Designing a minibinder against a DUF5655 protein

The target is a DUF5655 domain-containing protein from Pseudomonadota.

Target sequence: MTLKKNSPIPDDNHIARHIPWNKLRKDMDDNVLGVLGEAFKLKPKEKYLSATLLEYFPGTYTDQIESVVREVRKYYHVKPKSHFAIGKVEDIHTLCQEKRKLKLRIVSFPTTTKLLADGASYKNESHVSVKQLPQDDMELLEFLATDVWNYLVLNSSISP

Starting binder: GLEGYTDEELSKSPFAYLLRQLDDDDAEENREVAVANAKGILADPDDYDATELAQLRAVLARLQ

Predicted starting complex, target first:
Amino acid sequence: MTLKKNSPIPDDNHIARHIPWNKLRKDMDDNVLGVLGEAFKLKPKEKYLSATLLEYFPGTYTDQIESVVREVRKYYHVKPKSHFAIGKVEDIHTLCQEKRKLKLRIVSFPTTTKLLADGASYKNESHVSVKQLPQDDMELLEFLATDVWNYLVLNSSISP
Amino acid sequence: GLEGYTDEELSKSPFAYLLRQLDDDDAEENREVAVANAKGILADPDDYDATELAQLRAVLARLQ
């Protein structure tokens, strides 16, 4: 895996995005059915869509999922009902090409942030930016939510 | 060519994302991908109306 800023993430790698409760698709009984395409729009100060690279972390797929969740918890208050949606980079590229003939740049993008615990400066080296994703194409975002980012991990299922 | 659109108008178009990345430290690679995407849409424009395509041509002009 590469740590160089703006280097491409390999197609066989996986990226996770934090999905707050209000961006999950739910039935009338609050059973989680999936993710809303709106979860893949940029937040107010995001320049690119942010995600976290699983393969940055050692171990099995399960180990990597746990590491991603704990990594995000270091600098973001993740509520118990929040989920993490995991997507394969290859599937993102394939869907965008098939549905829109669209090329994305999915790149390593280390960022500096602050730890929640004490406000100390913290470099998040597992950070990924997804560039060139259309923000007003809700149909594409719904395809991505349904067909790519469909493996969901409940935050509260991962121990501290 | 004929632009006909302000930067503010293009920032509200469905193609604003193509321009958003020009202020990145890898702007030249972003520009190349954005140009390729704009040309790809113009080559198969069925999903877009005439106003949207005019905006896209204005975006492409700014990218080049």

All structures and binding effects described here come from computation rather than experiment.

The first mutant carries Q21G and ranks far higher than the starting design, which has no reliable placement on the target. G21 sits in a binder loop and only grazes the target's K47 and Y48, so glycine may help by making room or letting the loop bend. This mutant becomes the parent, the design that further changes build on.

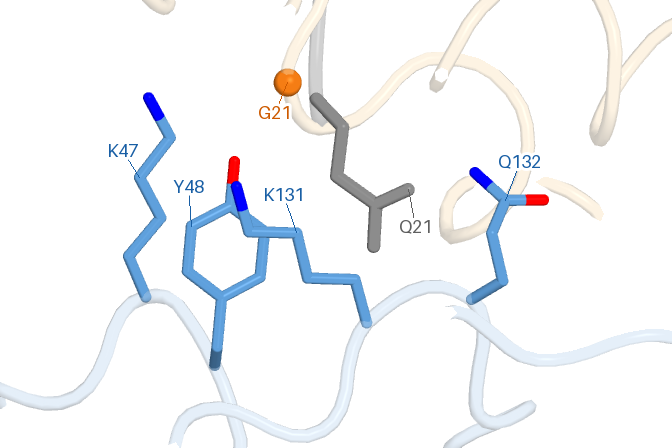
Q21G beside target K47, Y48, K131 and Q132, with the old side chain in gray, the new in orange and target residues in blue. Each close-up shows one of several predicted models, with close polar atoms joined by dashes; some don't hold up in repeat predictions, and the text doesn't count them.

With L18M and D23E, predicted affinity rises. Neither loop side chain explains why: M18 brushes target Q132 as leucine did, and E23 gives up the salt bridge D23 made with target K47. The benefit may lie nearby, where the G21 backbone now hydrogen-bonds to target Y48 and D26 settles against target R105. Both changes are kept.

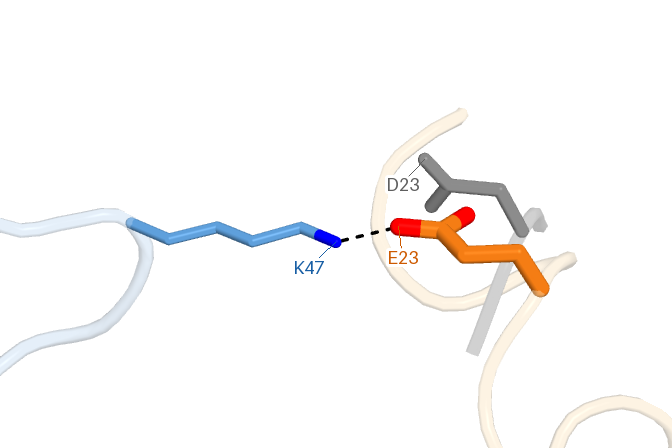
D23E with the target's K47.

D25N and E29Q together rank far lower than the parent. Loop position 25 stays at the fringe of the interface, and Q29, in the second helix, rests against target R105 as glutamate did, though D26 loses that arginine. Removing negative charges plausibly weakens attraction to this lysine- and arginine-rich surface.

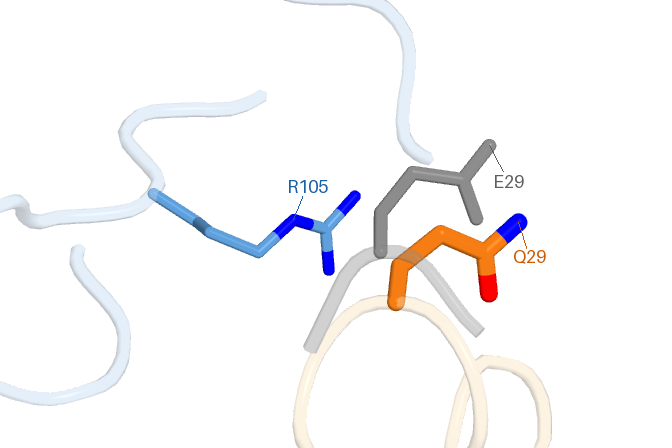
E29Q with the target's R105.

The mutant with M18Y and A34I is expected to be a much weaker binder. Both larger side chains, in the loop and second helix respectively, still only skim target Q132. Meanwhile, that glutamine loses its hydrogen bond with the binder's Y17 backbone and its contact with V33, suggesting that the pair unsettles its neighbours.

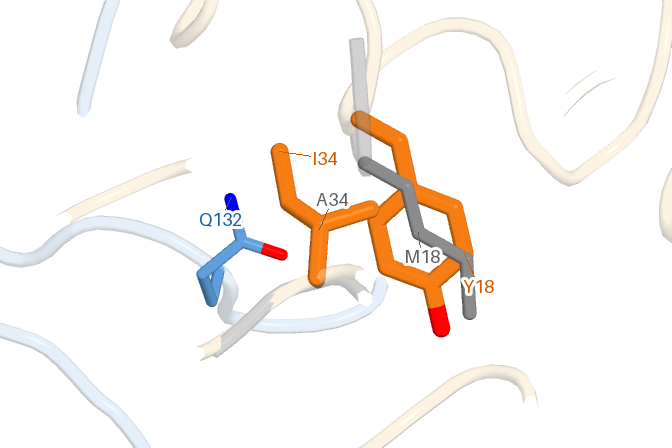
M18Y and A34I around target Q132.

N30D, in the second helix, lowers predicted affinity. N30 hydrogen-bonds to target R105, whereas D30 forms salt bridges with target R105 and K131. That looks attractive, but the binder's D24 loses its own bridge to K131, and G21 and D26 lose contacts too. An extra charge here may disturb the acidic residues already serving this patch.

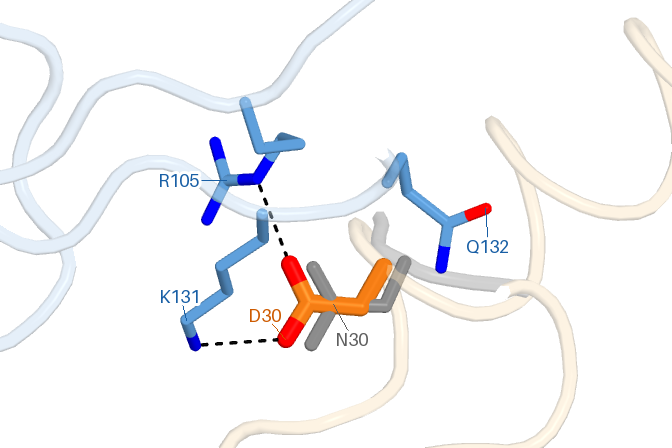
N30D among target R105, K131 and Q132.

Predicted affinity falls sharply with D24L. In the parent, this loop aspartate forms salt bridges with target K47 and K131 and a hydrogen bond with target Y48. Leucine can lean against K47 and Y48 but offers neither charge nor a polar group, which probably accounts for the drop.

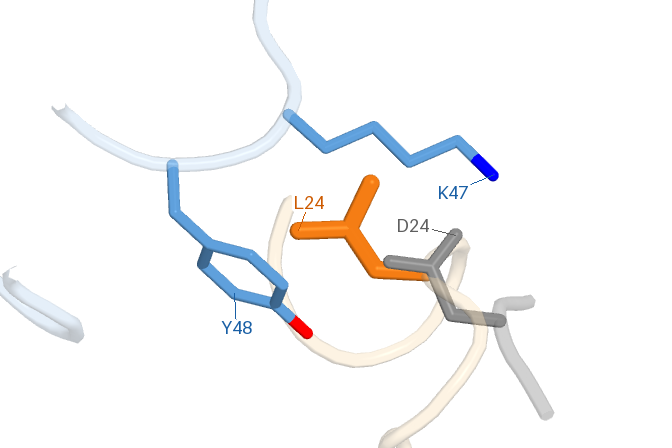
D24L by target K47 and Y48, with the old binder overlaid on the new pose.

Combining the loop changes Y17F and D26G gives a mutant that ranks far lower. F17 keeps tyrosine's contacts with target Q132, L133 and P134 and adds L102. G26, however, cannot make aspartate's salt bridges to target R105 and K131, and D24 also lets go of K131. The lost bridges are a likely cause, though neither change is tested alone.

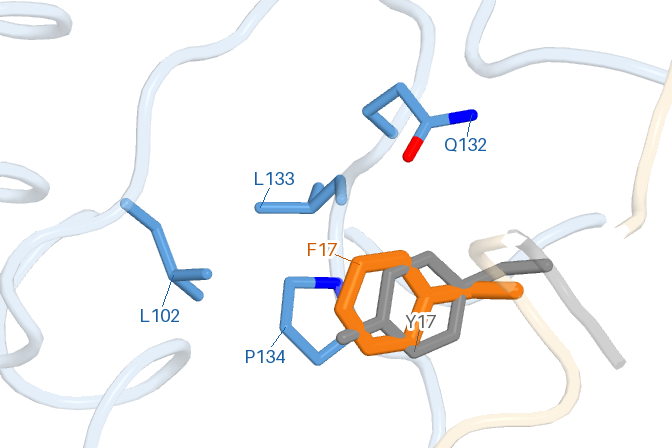
Y17F against target L102, Q132, L133 and P134.

A34L with N37Q, both in the second helix, is expected to bind far more weakly. In the parent, A34 hardly reaches target Q132, while N37 lies against target L102 and hydrogen-bonds to the backbone of target K103. The mutant cannot be placed reliably, so there are no new contacts to explain the result.

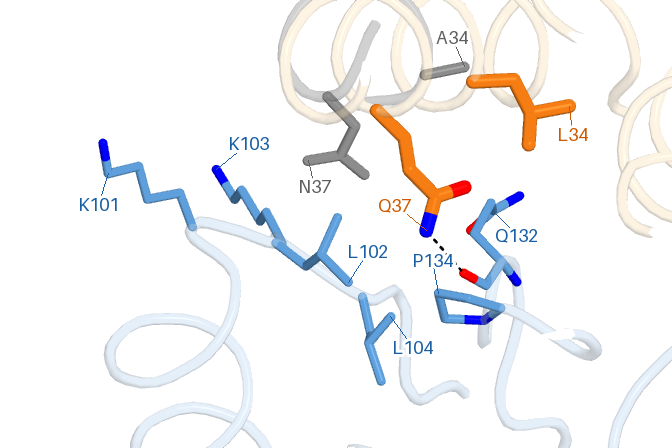
N37Q and A34L with target K101, L102, K103, L104, Q132 and P134.

Pairing R20E with N30D sends predicted affinity far below the parent's. Loop residue 20 trades its backbone hydrogen bond to target Q132 for contact with target K47 and Y48, and D30 again bridges target R105 and K131. The binder's Y17, G21 and D24 all lose hydrogen bonds, which the new charge pairs apparently cannot make up for.

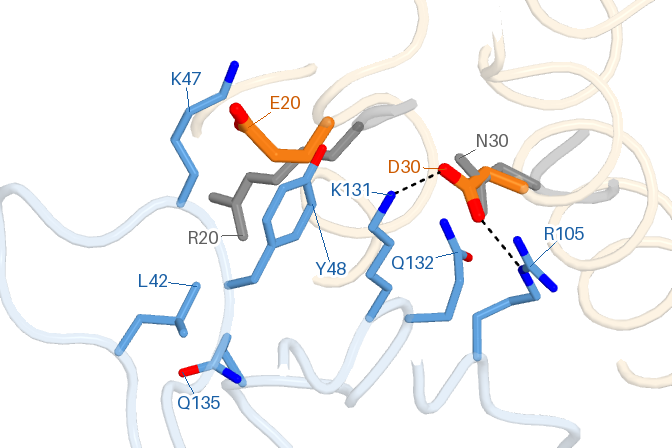
N30D and R20E with target L42, K47, Y48, R105, K131, Q132 and Q135.

N30W ranks far lower. Tryptophan spreads over target Y48, K131 and Q132, giving up asparagine's hydrogen bond to target R105. Backbone hydrogen bonds from the binder's Y17 and G21 also disappear, so the large ring may be pushing the loop out of position.

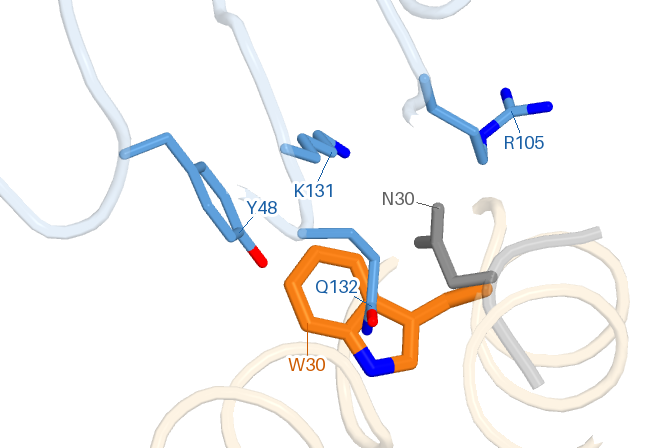
N30W among target Y48, R105, K131 and Q132.

R20N and G40A yield what is expected to be a stronger binder. N20 retains the backbone hydrogen bond to target Q132, and also nestles against target K47 and hydrogen-bonds to its backbone. In the second helix, A40 just reaches target K101 and L102, where glycine had no lasting contact, and alanine may also steady the helix. Although D24 loses its bridge to K47, the binder's F15 and Y17 now engage target D136. Either change could be responsible, and both pass into the new parent.

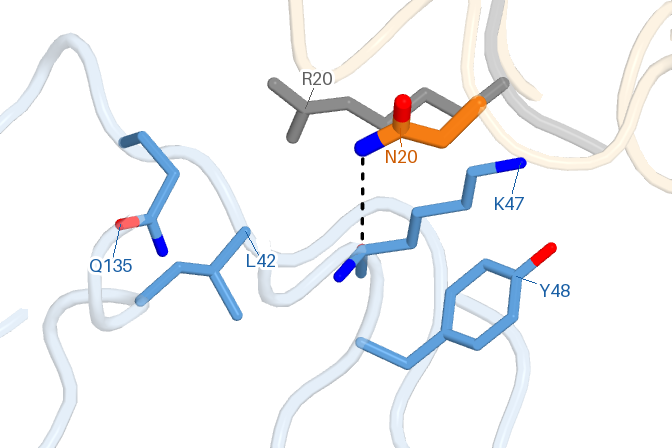
R20N near target L42, K47, Y48 and Q135.

Against this parent, Y17L with A40E ranks far lower. Y17 lies along target Q132 through Q135, hydrogen-bonding to D136 and, through its backbone, to Q132. L17 touches only target L42 and Q135, and the binder's M18 and N20 lose hydrogen bonds as well. E40 meets target K101 without forming a salt bridge. Losing the ring may loosen the whole loop.

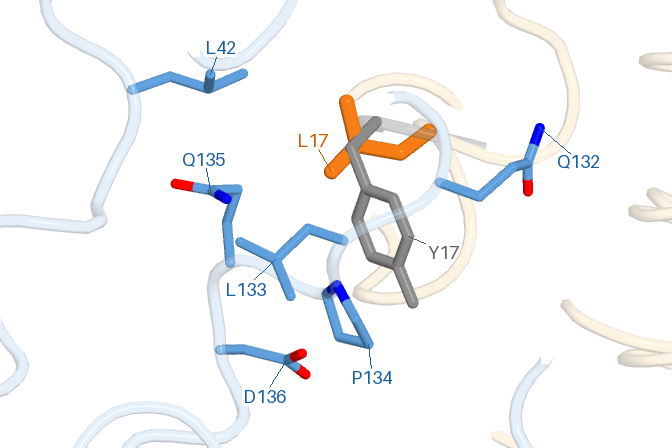
Y17L with target L42 and Q132 through D136.

Predicted affinity drops steeply for M18L plus A34Q. Q34 presses on target Q132 more than alanine did, but L18 lacks the backbone hydrogen bond M18 made there, and the binder's F15 and Y17 lose target D136. Every mutant that enlarges A34 fares badly, hinting at limited room, although each carries another change.

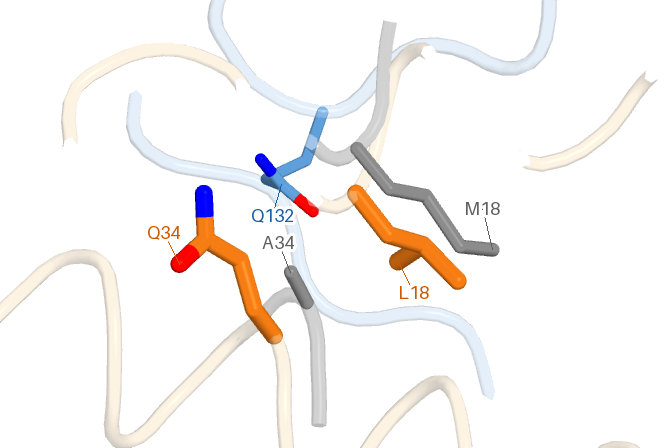
M18L and A34Q around target Q132.

The Y17S and D24E mutant is expected to be a far weaker binder. E24 preserves aspartate's bonds to target Y48 and K131, whereas the small S17 touches only Q132 out of tyrosine's long stretch of target contacts. The binder's M18 and N20 also lose their backbone bonds to Q132, so the missing ring is the likelier cause.

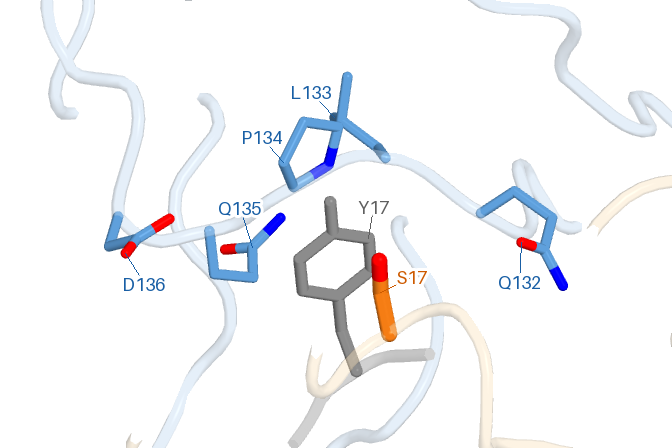
Y17S alongside target Q132 through D136.

Y17W together with D25N ranks much lower. No dependable bound arrangement emerges, so contacts cannot settle why. Tryptophan may not fit where tyrosine lies. D25 only grazes target N6 in the parent, but its charge could matter at a distance, since both mutants containing D25N do poorly.

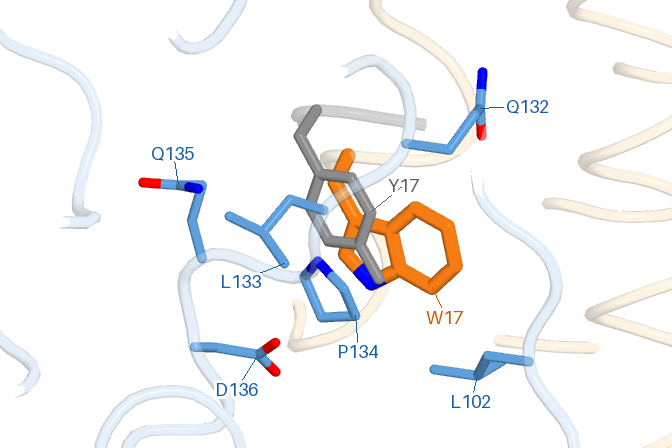
Y17W with target L102 and Q132 through D136.

With M18F and N30V, predicted affinity stays about level, and the parent is retained. F18 keeps the backbone hydrogen bond to target Q132. V30 exchanges asparagine's hydrogen bond to target R105 for contact with Q132, and the binder's V33 slips off R105. The N30 bond may therefore be dispensable, unless F18 offsets its loss.

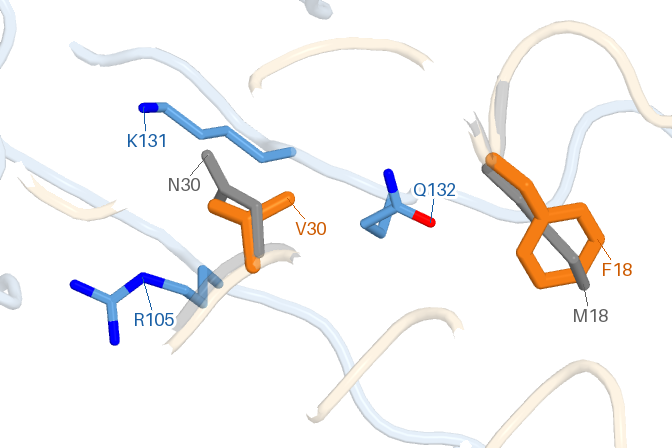
N30V and M18F with target R105, K131 and Q132.

The best design overall carries Q21G, L18M, D23E, R20N and G40A. It ranks far higher than the start and has a confidently predicted interface.

Final binder: GLEGYTDEELSKSPFAYMLNGLEDDDAEENREVAVANAKAILADPDDYDATELAQLRAVLARLQ

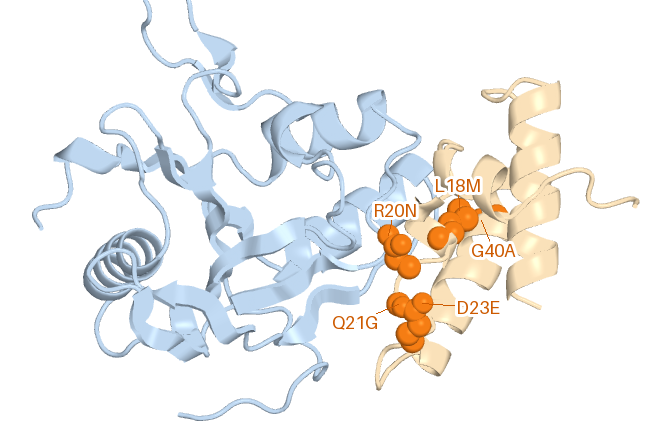
The final complex, with the target in pale blue, the binder in pale orange and side chains that differ from the start as orange spheres.

Against this target, the predictions favor a binder loop that lies close enough to bond through its backbone: positions 17, 18 and 20 to target Q132, and position 21 to target Y48. Glycine at 21 is the only improvement isolated by a single change. Tyrosine is preferred at 17, where it covers target Q132 through Q135 and hydrogen-bonds to D136, a residue also contacted by the binder's P14, F15 and its own Y48. Asparagine at 20 suits the backbone of target K47.

The predictions also favor acidic side chains facing the target's positive patch. In the final design, E23 pairs with target K47, D24 with target K131, and D26 with target R105 and K131. From the second helix, E29, a modestly sized neutral residue at 30, the hydrophobic V33 and the polar N37 cover target L102, K103 and R105.

The clearest things to avoid are leucine in place of the acid at binder position 24, and aspartate or tryptophan at 30. Paired changes also argue, less directly, against replacing Y17, enlarging A34 or removing the charges at 25, 26 and 29. New salt bridges or packing generally do not raise predicted affinity when they cost the loop its backbone hydrogen bonds.